The target is an IS110 family transposase from Enterobacteriaceae.

Target sequence: MAGKVTETAVVGSVDTHKDLHVAAVVDQNNKVLRSLYFSTTRQGYQRMLAWMTSFGALKRIGVQCTGTDGSSLLRYLQNAGLEVLEVSAPD

Starting nanobody, numbered sequentially along the chain: QVQLVESGGGLVQAGGSLRLSCAASGSTSGMLSMGWYRQAPGKERELVAAIILGRDTNYADSVKGRFTISRDNAKNTVYLQMNSLKPEDTAVYYCNFVRLNTSGRKRVIERYWGKGTPVTVSS

Co-folded model of the target and the binder:
Amino acid sequence: MAGKVTETAVVGSVDTHKDLHVAAVVDQNNKVLRSLYFSTTRQGYQRMLAWMTSFGALKRIGVQCTGTDGSSLLRYLQNAGLEVLEVSAPD
Amino acid sequence: QVQLVESGGGLVQAGGSLRLSCAASGSTSGMLSMGWYRQAPGKERELVAAIILGRDTNYADSVKGRFTISRDNAKNTVYLQMNSLKPEDTAVYYCNFVRLNTSGRKRVIERYWGKGTPVTVSS
């Protein structure tokens, strides 16, 4: 049974806001590896995705939306073929 | 399909330097990132350094200040300058290329790997 060459699996987390999105990359042990801010533009979405995927095999992304601020990001990520989980913002 | 060719690995004493290179060819459009991972025996393959869309960089904490990744824009080639090498840097170093393929009906993130180049750092 192959040992193997296994790349690290990671999960993305994004808190969406009107003027910026706060993204984090999380390992399999639920440890945050790093976080970074991205603009709420299409270029910001592209840079966020590229950044997240550089840490390892991106398995899914949790997106915490406040109101409608995350709708465009959700569509972008889903259209890139990712499993996207929408989560409610805490109070 | 993307092909990756690595070079520059080898045996070096602690404190020494090596420079790795990786050239990508084939269907290289839609690049998200390109760089290196490494794998020591019995460990998972881990990120070392990557060039990300828009010339951003991402480094593992264990190599910051010692390793520098750079890119030749004209040739789809990245370089990893490894300075102040330590025995714990011993691993097989794999070139990695990540792209978003938009040519098909469904958009797909594709991850490509080189064959690996061994690096051994002796004390």

All structures and outcomes here come from computational prediction, and real binding may differ.

## Design 1: N58L

Binder N58, in CDR2, hydrogen-bonds to target R34 and S54 and rests against F55. With leucine in its place, the design ranks lower than the start. L58 keeps the F55 contact but cannot make side-chain hydrogen bonds, which probably explains the drop. Binder L47 also loses contact with target S54.

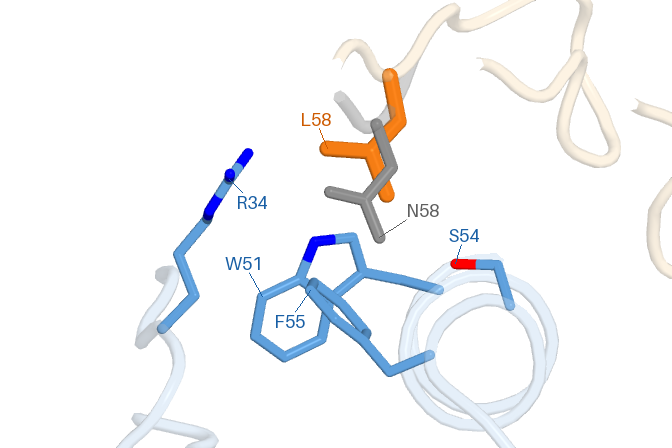
N58L near target R34, W51, S54 and F55, with the old side chain gray, the new one orange and target residues blue. Dashes in these pictures mark polar contacts in a single prediction; the discussion ignores those that don't recur across predictions.

## Design 2: R111H

Binder R111, in CDR3, forms a salt bridge with target E7, hydrogen-bonds to the backbone of T53 and G56, and lies against G56 and A57. Histidine greatly reduces predicted binding, and the model cannot place the nanobody reliably. Shorter and mostly uncharged, histidine is unlikely to reach both the acid and the backbone.

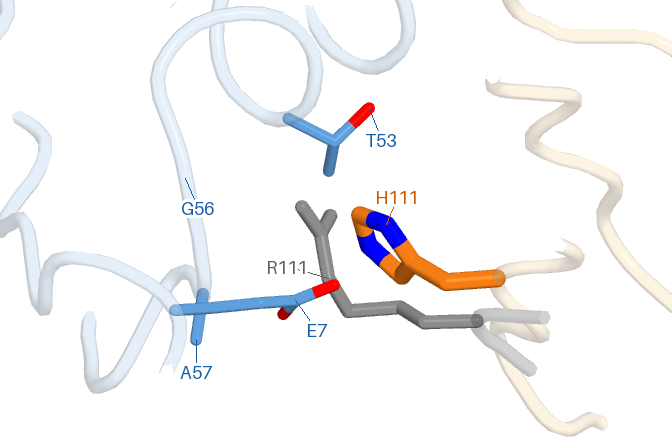
R111H with target E7, T53, G56 and A57.

## Design 3: L32I

In CDR1, binder L32 sits against L49 and A50 on a target helix. The isoleucine variant ranks far lower, with no dependable binding geometry. Since the two residues are equal in size and both hydrophobic, shape may be responsible: isoleucine branches closer to the backbone.

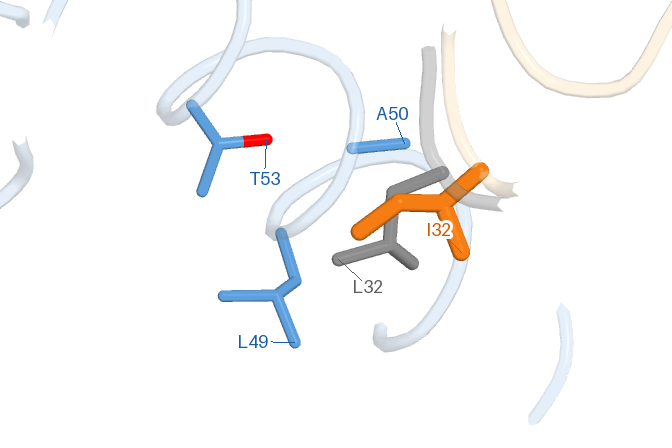
L32I beside target L49, A50 and T53.

## Design 4: R111T

Threonine replaces the binder arginine that links target E7 to the T53 and G56 backbone. Predicted binding falls sharply, and the arrangement of the complex becomes uncertain. A short, neutral side chain presumably cannot span this site.

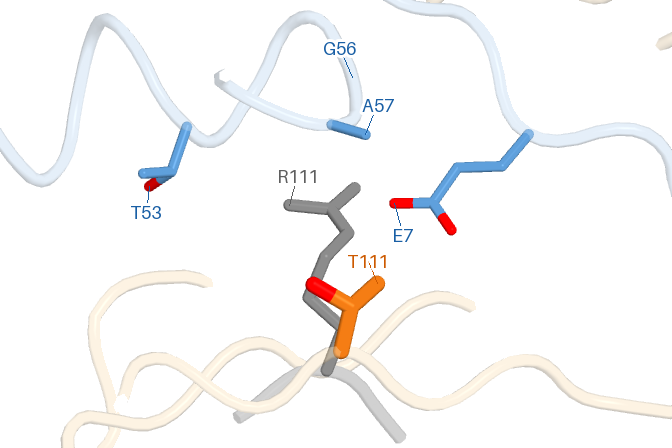
R111T with target E7, T53, G56 and A57.

## Design 5: Y59W

Binder Y59, in CDR2, hydrogen-bonds to target R34 through its own backbone. Tryptophan leaves predicted binding essentially unchanged, so the start remains the best design so far. W59 keeps the bond, as expected for a contact that does not use the side chain.

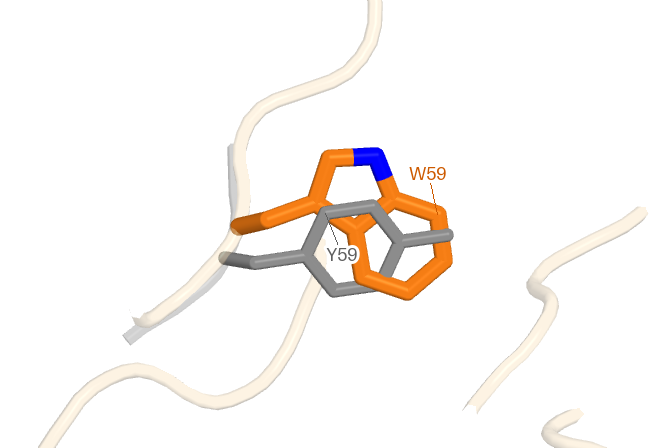
Y59W, with no target residue close enough to be drawn.

## Design 6: R111Y

Tyrosine takes the place of binder R111, the partner of target E7 and the nearby backbone. This design ranks far lower and yields no trustworthy complex. Tyrosine offers length and a hydroxyl, but its rigid, neutral ring probably cannot reproduce arginine's interactions.

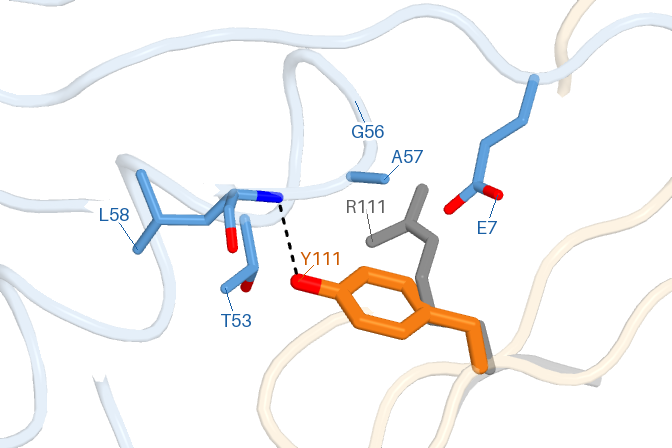
R111Y among target E7, T53, G56, A57 and L58.

## Design 7: N58K

Binder N58, which hydrogen-bonds to target R34 and S54, becomes lysine. Predicted binding is greatly reduced, and the nanobody's position is left unresolved. Lysine likely disrupts the amide's bonds while also bringing a positive charge close to R34.

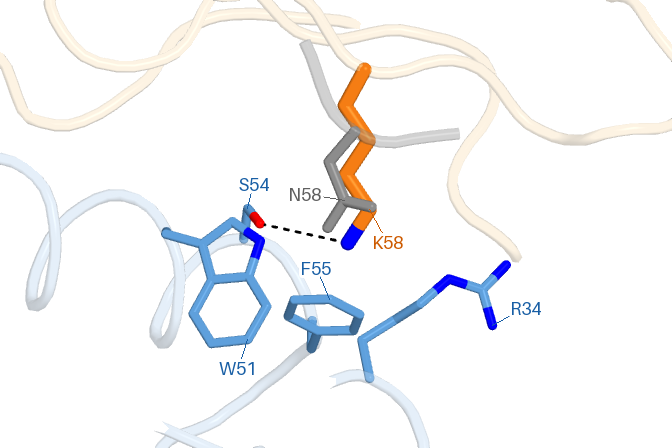
N58K near target R34, W51, S54 and F55.

## Design 8: Y59D

Aspartate replaces binder Y59, whose backbone bonds to target R34. The design ranks higher and becomes the best design so far, so D59 is carried forward. The backbone bond persists and nothing new forms, leaving the gain unexplained by the contacts.

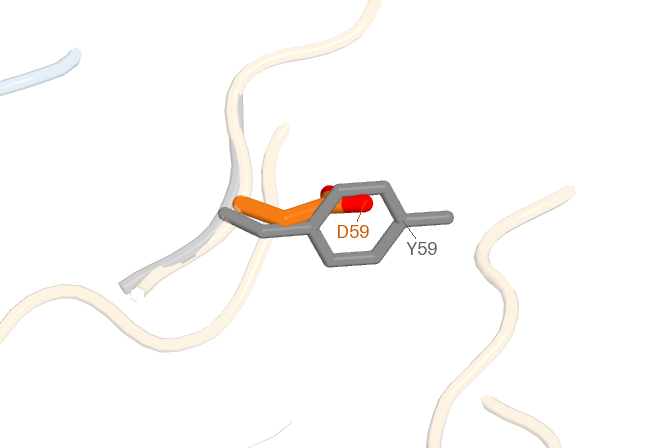
Y59D, with no target residue near enough to be shown.

## Design 9: S33A

Binder S33, in CDR1, only grazes target A50 and S54. With alanine, the ranking holds about level, and the change is not kept. A33 settles against S54, while binder R107 loses contact with target N79. The serine hydroxyl appears to contribute little.

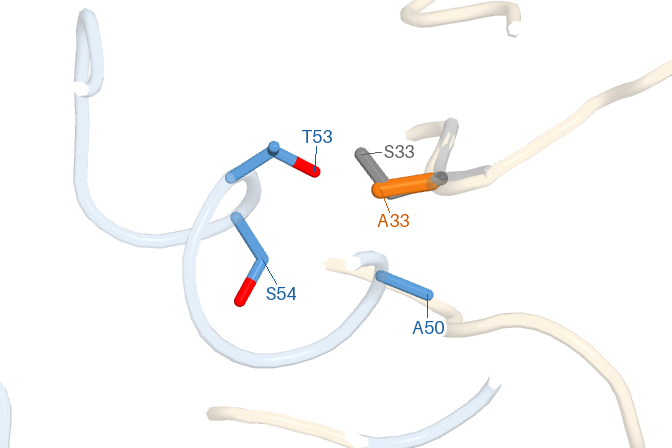
S33A beside target A50, T53 and S54.

## Design 10: R111K

Lysine replaces binder R111 at its site between target E7 and the T53 and G56 backbone. The design ranks far lower, and the model settles on no reliable complex. Positive charge alone seems insufficient, perhaps because arginine's broad guanidinium group can donate hydrogen bonds to well-separated partners.

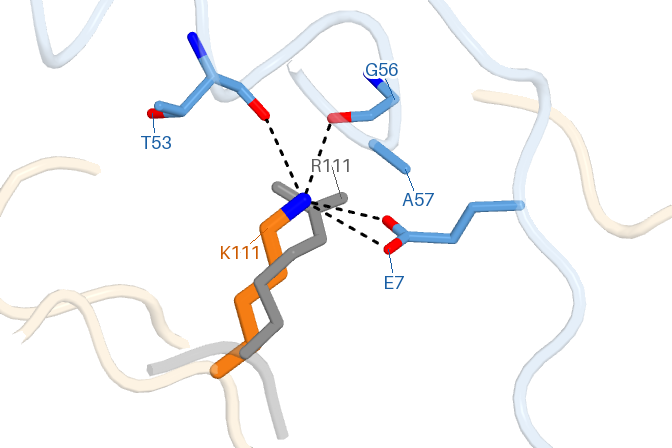
R111K with target E7, T53, G56 and A57.

## Design 11: D59S and I109T

Binder D59 bonds to target R34 through its backbone, and binder I109, in CDR3, nestles against target L49 and L82. Together, serine and threonine greatly reduce predicted binding. S59 keeps the backbone bond, whereas T109 leaves both leucines and only brushes T53 and A80. Lost hydrophobic contact is the likelier cause, although neither change is tested alone.

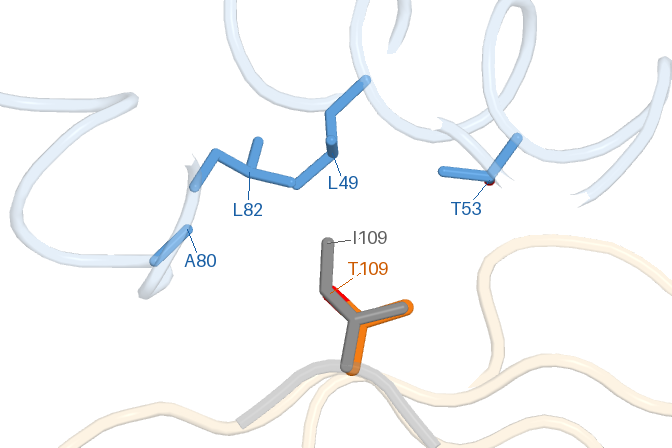
I109T near target L49, T53, A80 and L82.

## Design 12: I52V and R111K

Binder I52, in CDR2, contacts target A50, W51 and S54, while R111 holds E7 and the T53 and G56 backbone. The double variant ranks lower than the best design so far. V52 loses S54, and K111 keeps the salt bridge and the G56 bond but loses the T53 bond. Elsewhere, binder E44 and R45 gain contacts with target T6, while binder L47 and R107 part from target F55 and A80. Lysine's incomplete imitation of arginine may contribute, but the contacts do not explain why the drop is milder than with R111K alone.

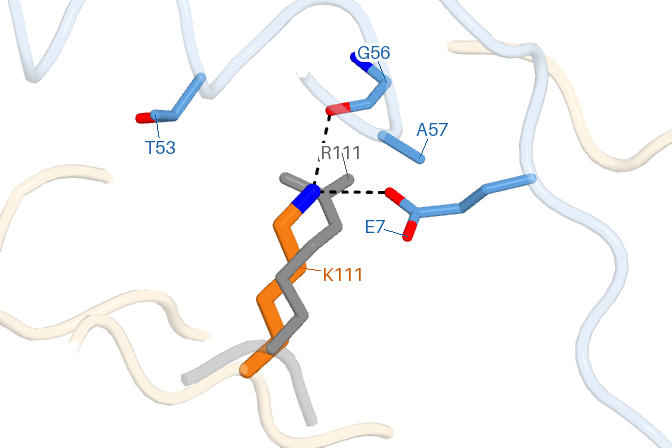
R111K, here made alongside I52V, with target E7, T53, G56 and A57.

## Design 13: S33N

Binder S33, at the fringe of contact with target A50 and S54, becomes asparagine. Predicted binding is improved, and N33 joins D59 in the best design so far. The new residue hydrogen-bonds to target T53 and the A50 backbone and lies against S54, although binder L47 loses target F55. The amide probably reaches polar partners that serine and alanine cannot.

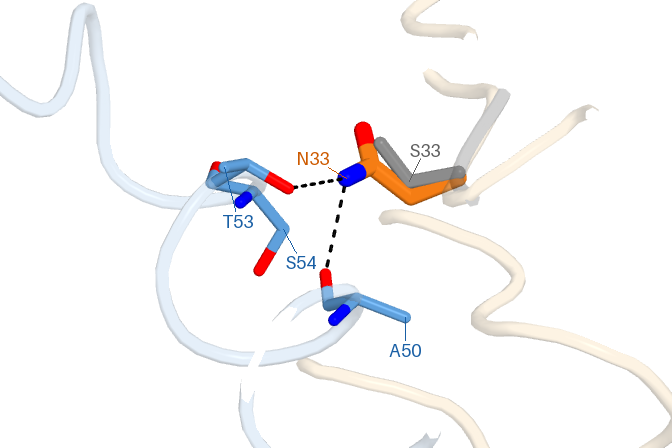
S33N beside target A50, T53 and S54.

## Design 14: D59N

Asparagine replaces binder D59, whose backbone bonds to target R34. The design ranks about the same, and aspartate stays. The bond remains, while binder W113 loses contact with target V5. Since the neutral amide does about as well, negative charge is unlikely to explain aspartate's advantage over tyrosine.

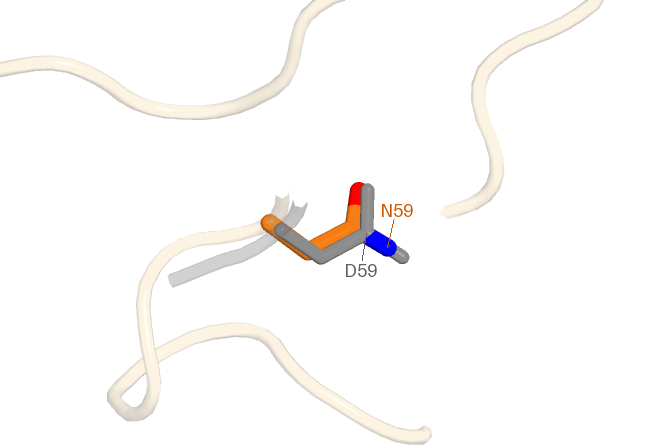
D59N, with no target residue within drawing range.

## Design 15: L32A and L53F

Binder L32 contacts target L49 and A50, and binder L53, in CDR2, contacts target Q46 and R47. Predicted binding is reduced when both change. A32 retains only A50, and F53 only Q46. CDR3 also rearranges its contacts: binder L100 trades target A80 for L49, R107 trades N79 for Y76, and R111 fits less closely against E7. Binder R45 gains a backbone bond to target T6. Poorer coverage of the helix may be the cause, but neither change can be singled out.

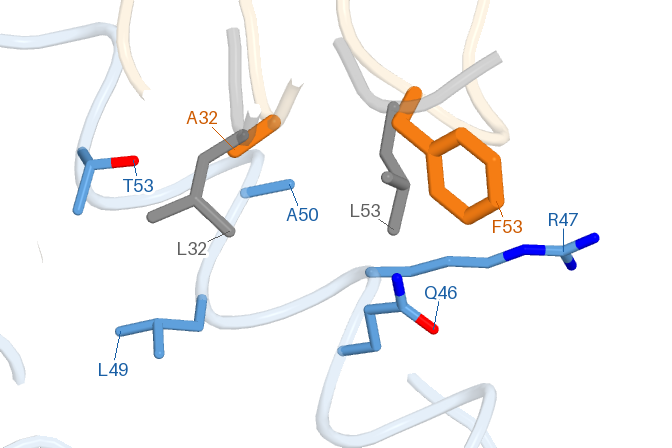
L32A and L53F along target Q46, R47, L49, A50 and T53.

## Design 16: L53E

Binder L53, lying against target Q46 and R47, becomes glutamate. There is no appreciable change in predicted binding, and leucine is retained. E53 only skims Q46, R47 and A50 and forms no salt bridge, suggesting that close contact here matters little.

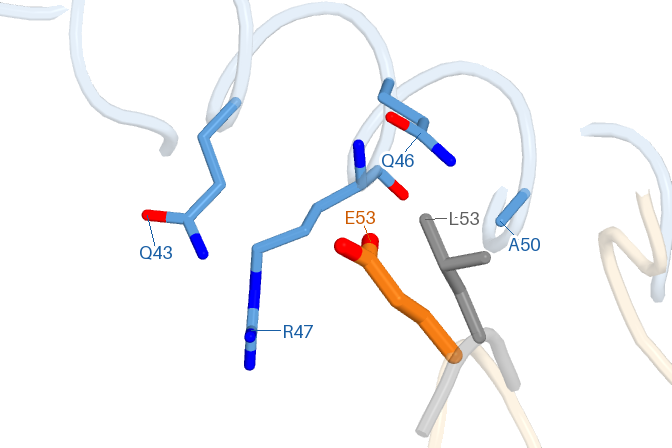
L53E near target Q43, Q46, R47 and A50.

## Design 17: R107G and V108T

In CDR3, binder R107 rests against target N79 and A80, and V108 makes only glancing contact with A80. With glycine and threonine, the design ranks higher, and both changes enter the best design so far. G107 forms a backbone-to-backbone hydrogen bond with N79, T108 stays marginal, and binder W113 loses target V5. Glycine's flexibility may let the loop approach the helix end, though the two changes share the credit.

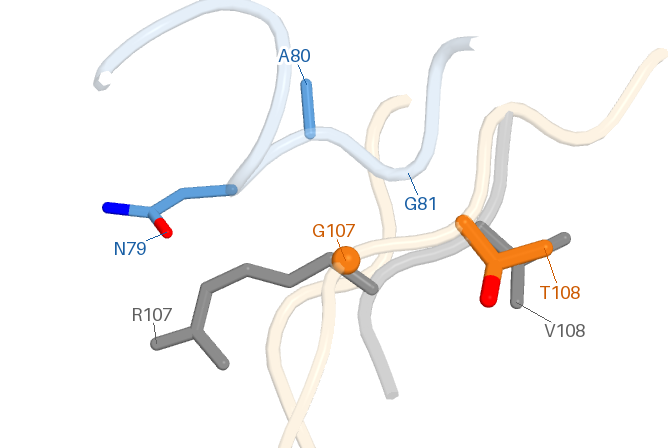
R107G and V108T beside target N79, A80 and G81.

## Design 18: K106L

Binder K106, in CDR3, contacts target G81. Leucine leaves the ranking about where it was and is not adopted. L106 moves off G81 and only lightly meets Q78 and N79, so this position seems peripheral.

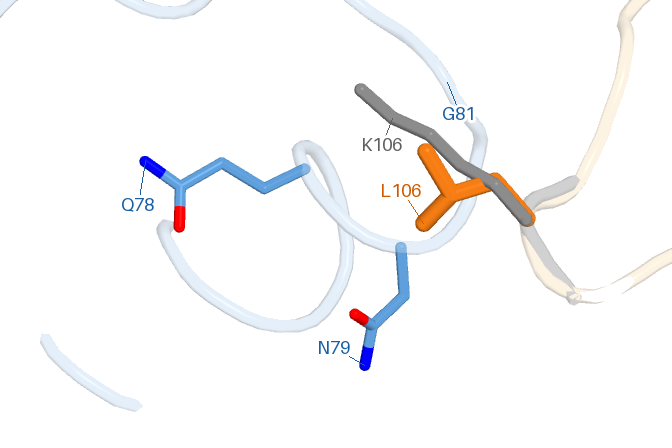
K106L near target Q78, N79 and G81.

## The final design

Design 17 is the best overall, carrying S33N, Y59D, R107G and V108T. It ranks far higher than the start, and its interface is predicted with confidence.

Final sequence: QVQLVESGGGLVQAGGSLRLSCAASGSTSGMLNMGWYRQAPGKERELVAAIILGRDTNDADSVKGRFTISRDNAKNTVYLQMNSLKPEDTAVYYCNFVRLNTSGRKGTIERYWGKGTPVTVSS

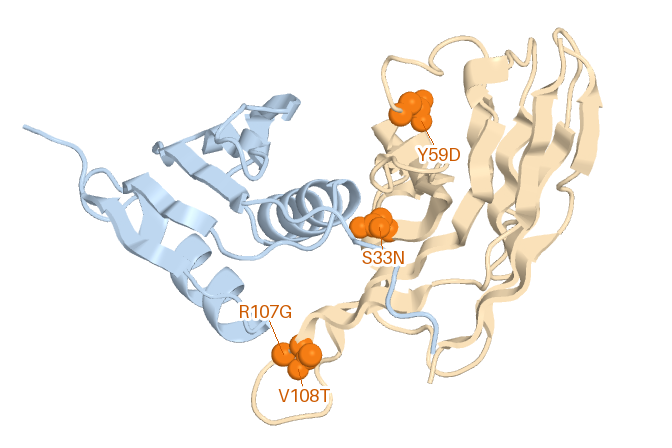
The whole final complex, with the target pale blue, the binder pale orange and side chains that differ from the start as orange spheres.

## What the predictions favor

The predictions favor arginine at binder position 111, joining target E7 to the T53 and G56 backbone. Histidine, threonine, tyrosine and even lysine fare much worse as single changes. Around target L49, A50, W51 and L82, they favor hydrophobic side chains: leucine at 32 and, on evidence from paired changes only, isoleucine at 52 and 109. Isoleucine at 32 and shortening these side chains are best avoided.

The polar groups call for asparagine at binder 33, facing target T53 and the A50 backbone, and at 58, facing R34 and S54, where leucine and especially lysine are disfavored. Binder D56 and D61 retain salt bridges to target R47 and R34, though neither is varied. Aspartate or asparagine is preferred to an aromatic residue at binder 59, and G107 with T108 suits the helix end at target N79. Binder positions 53 and 106 appear more tolerant.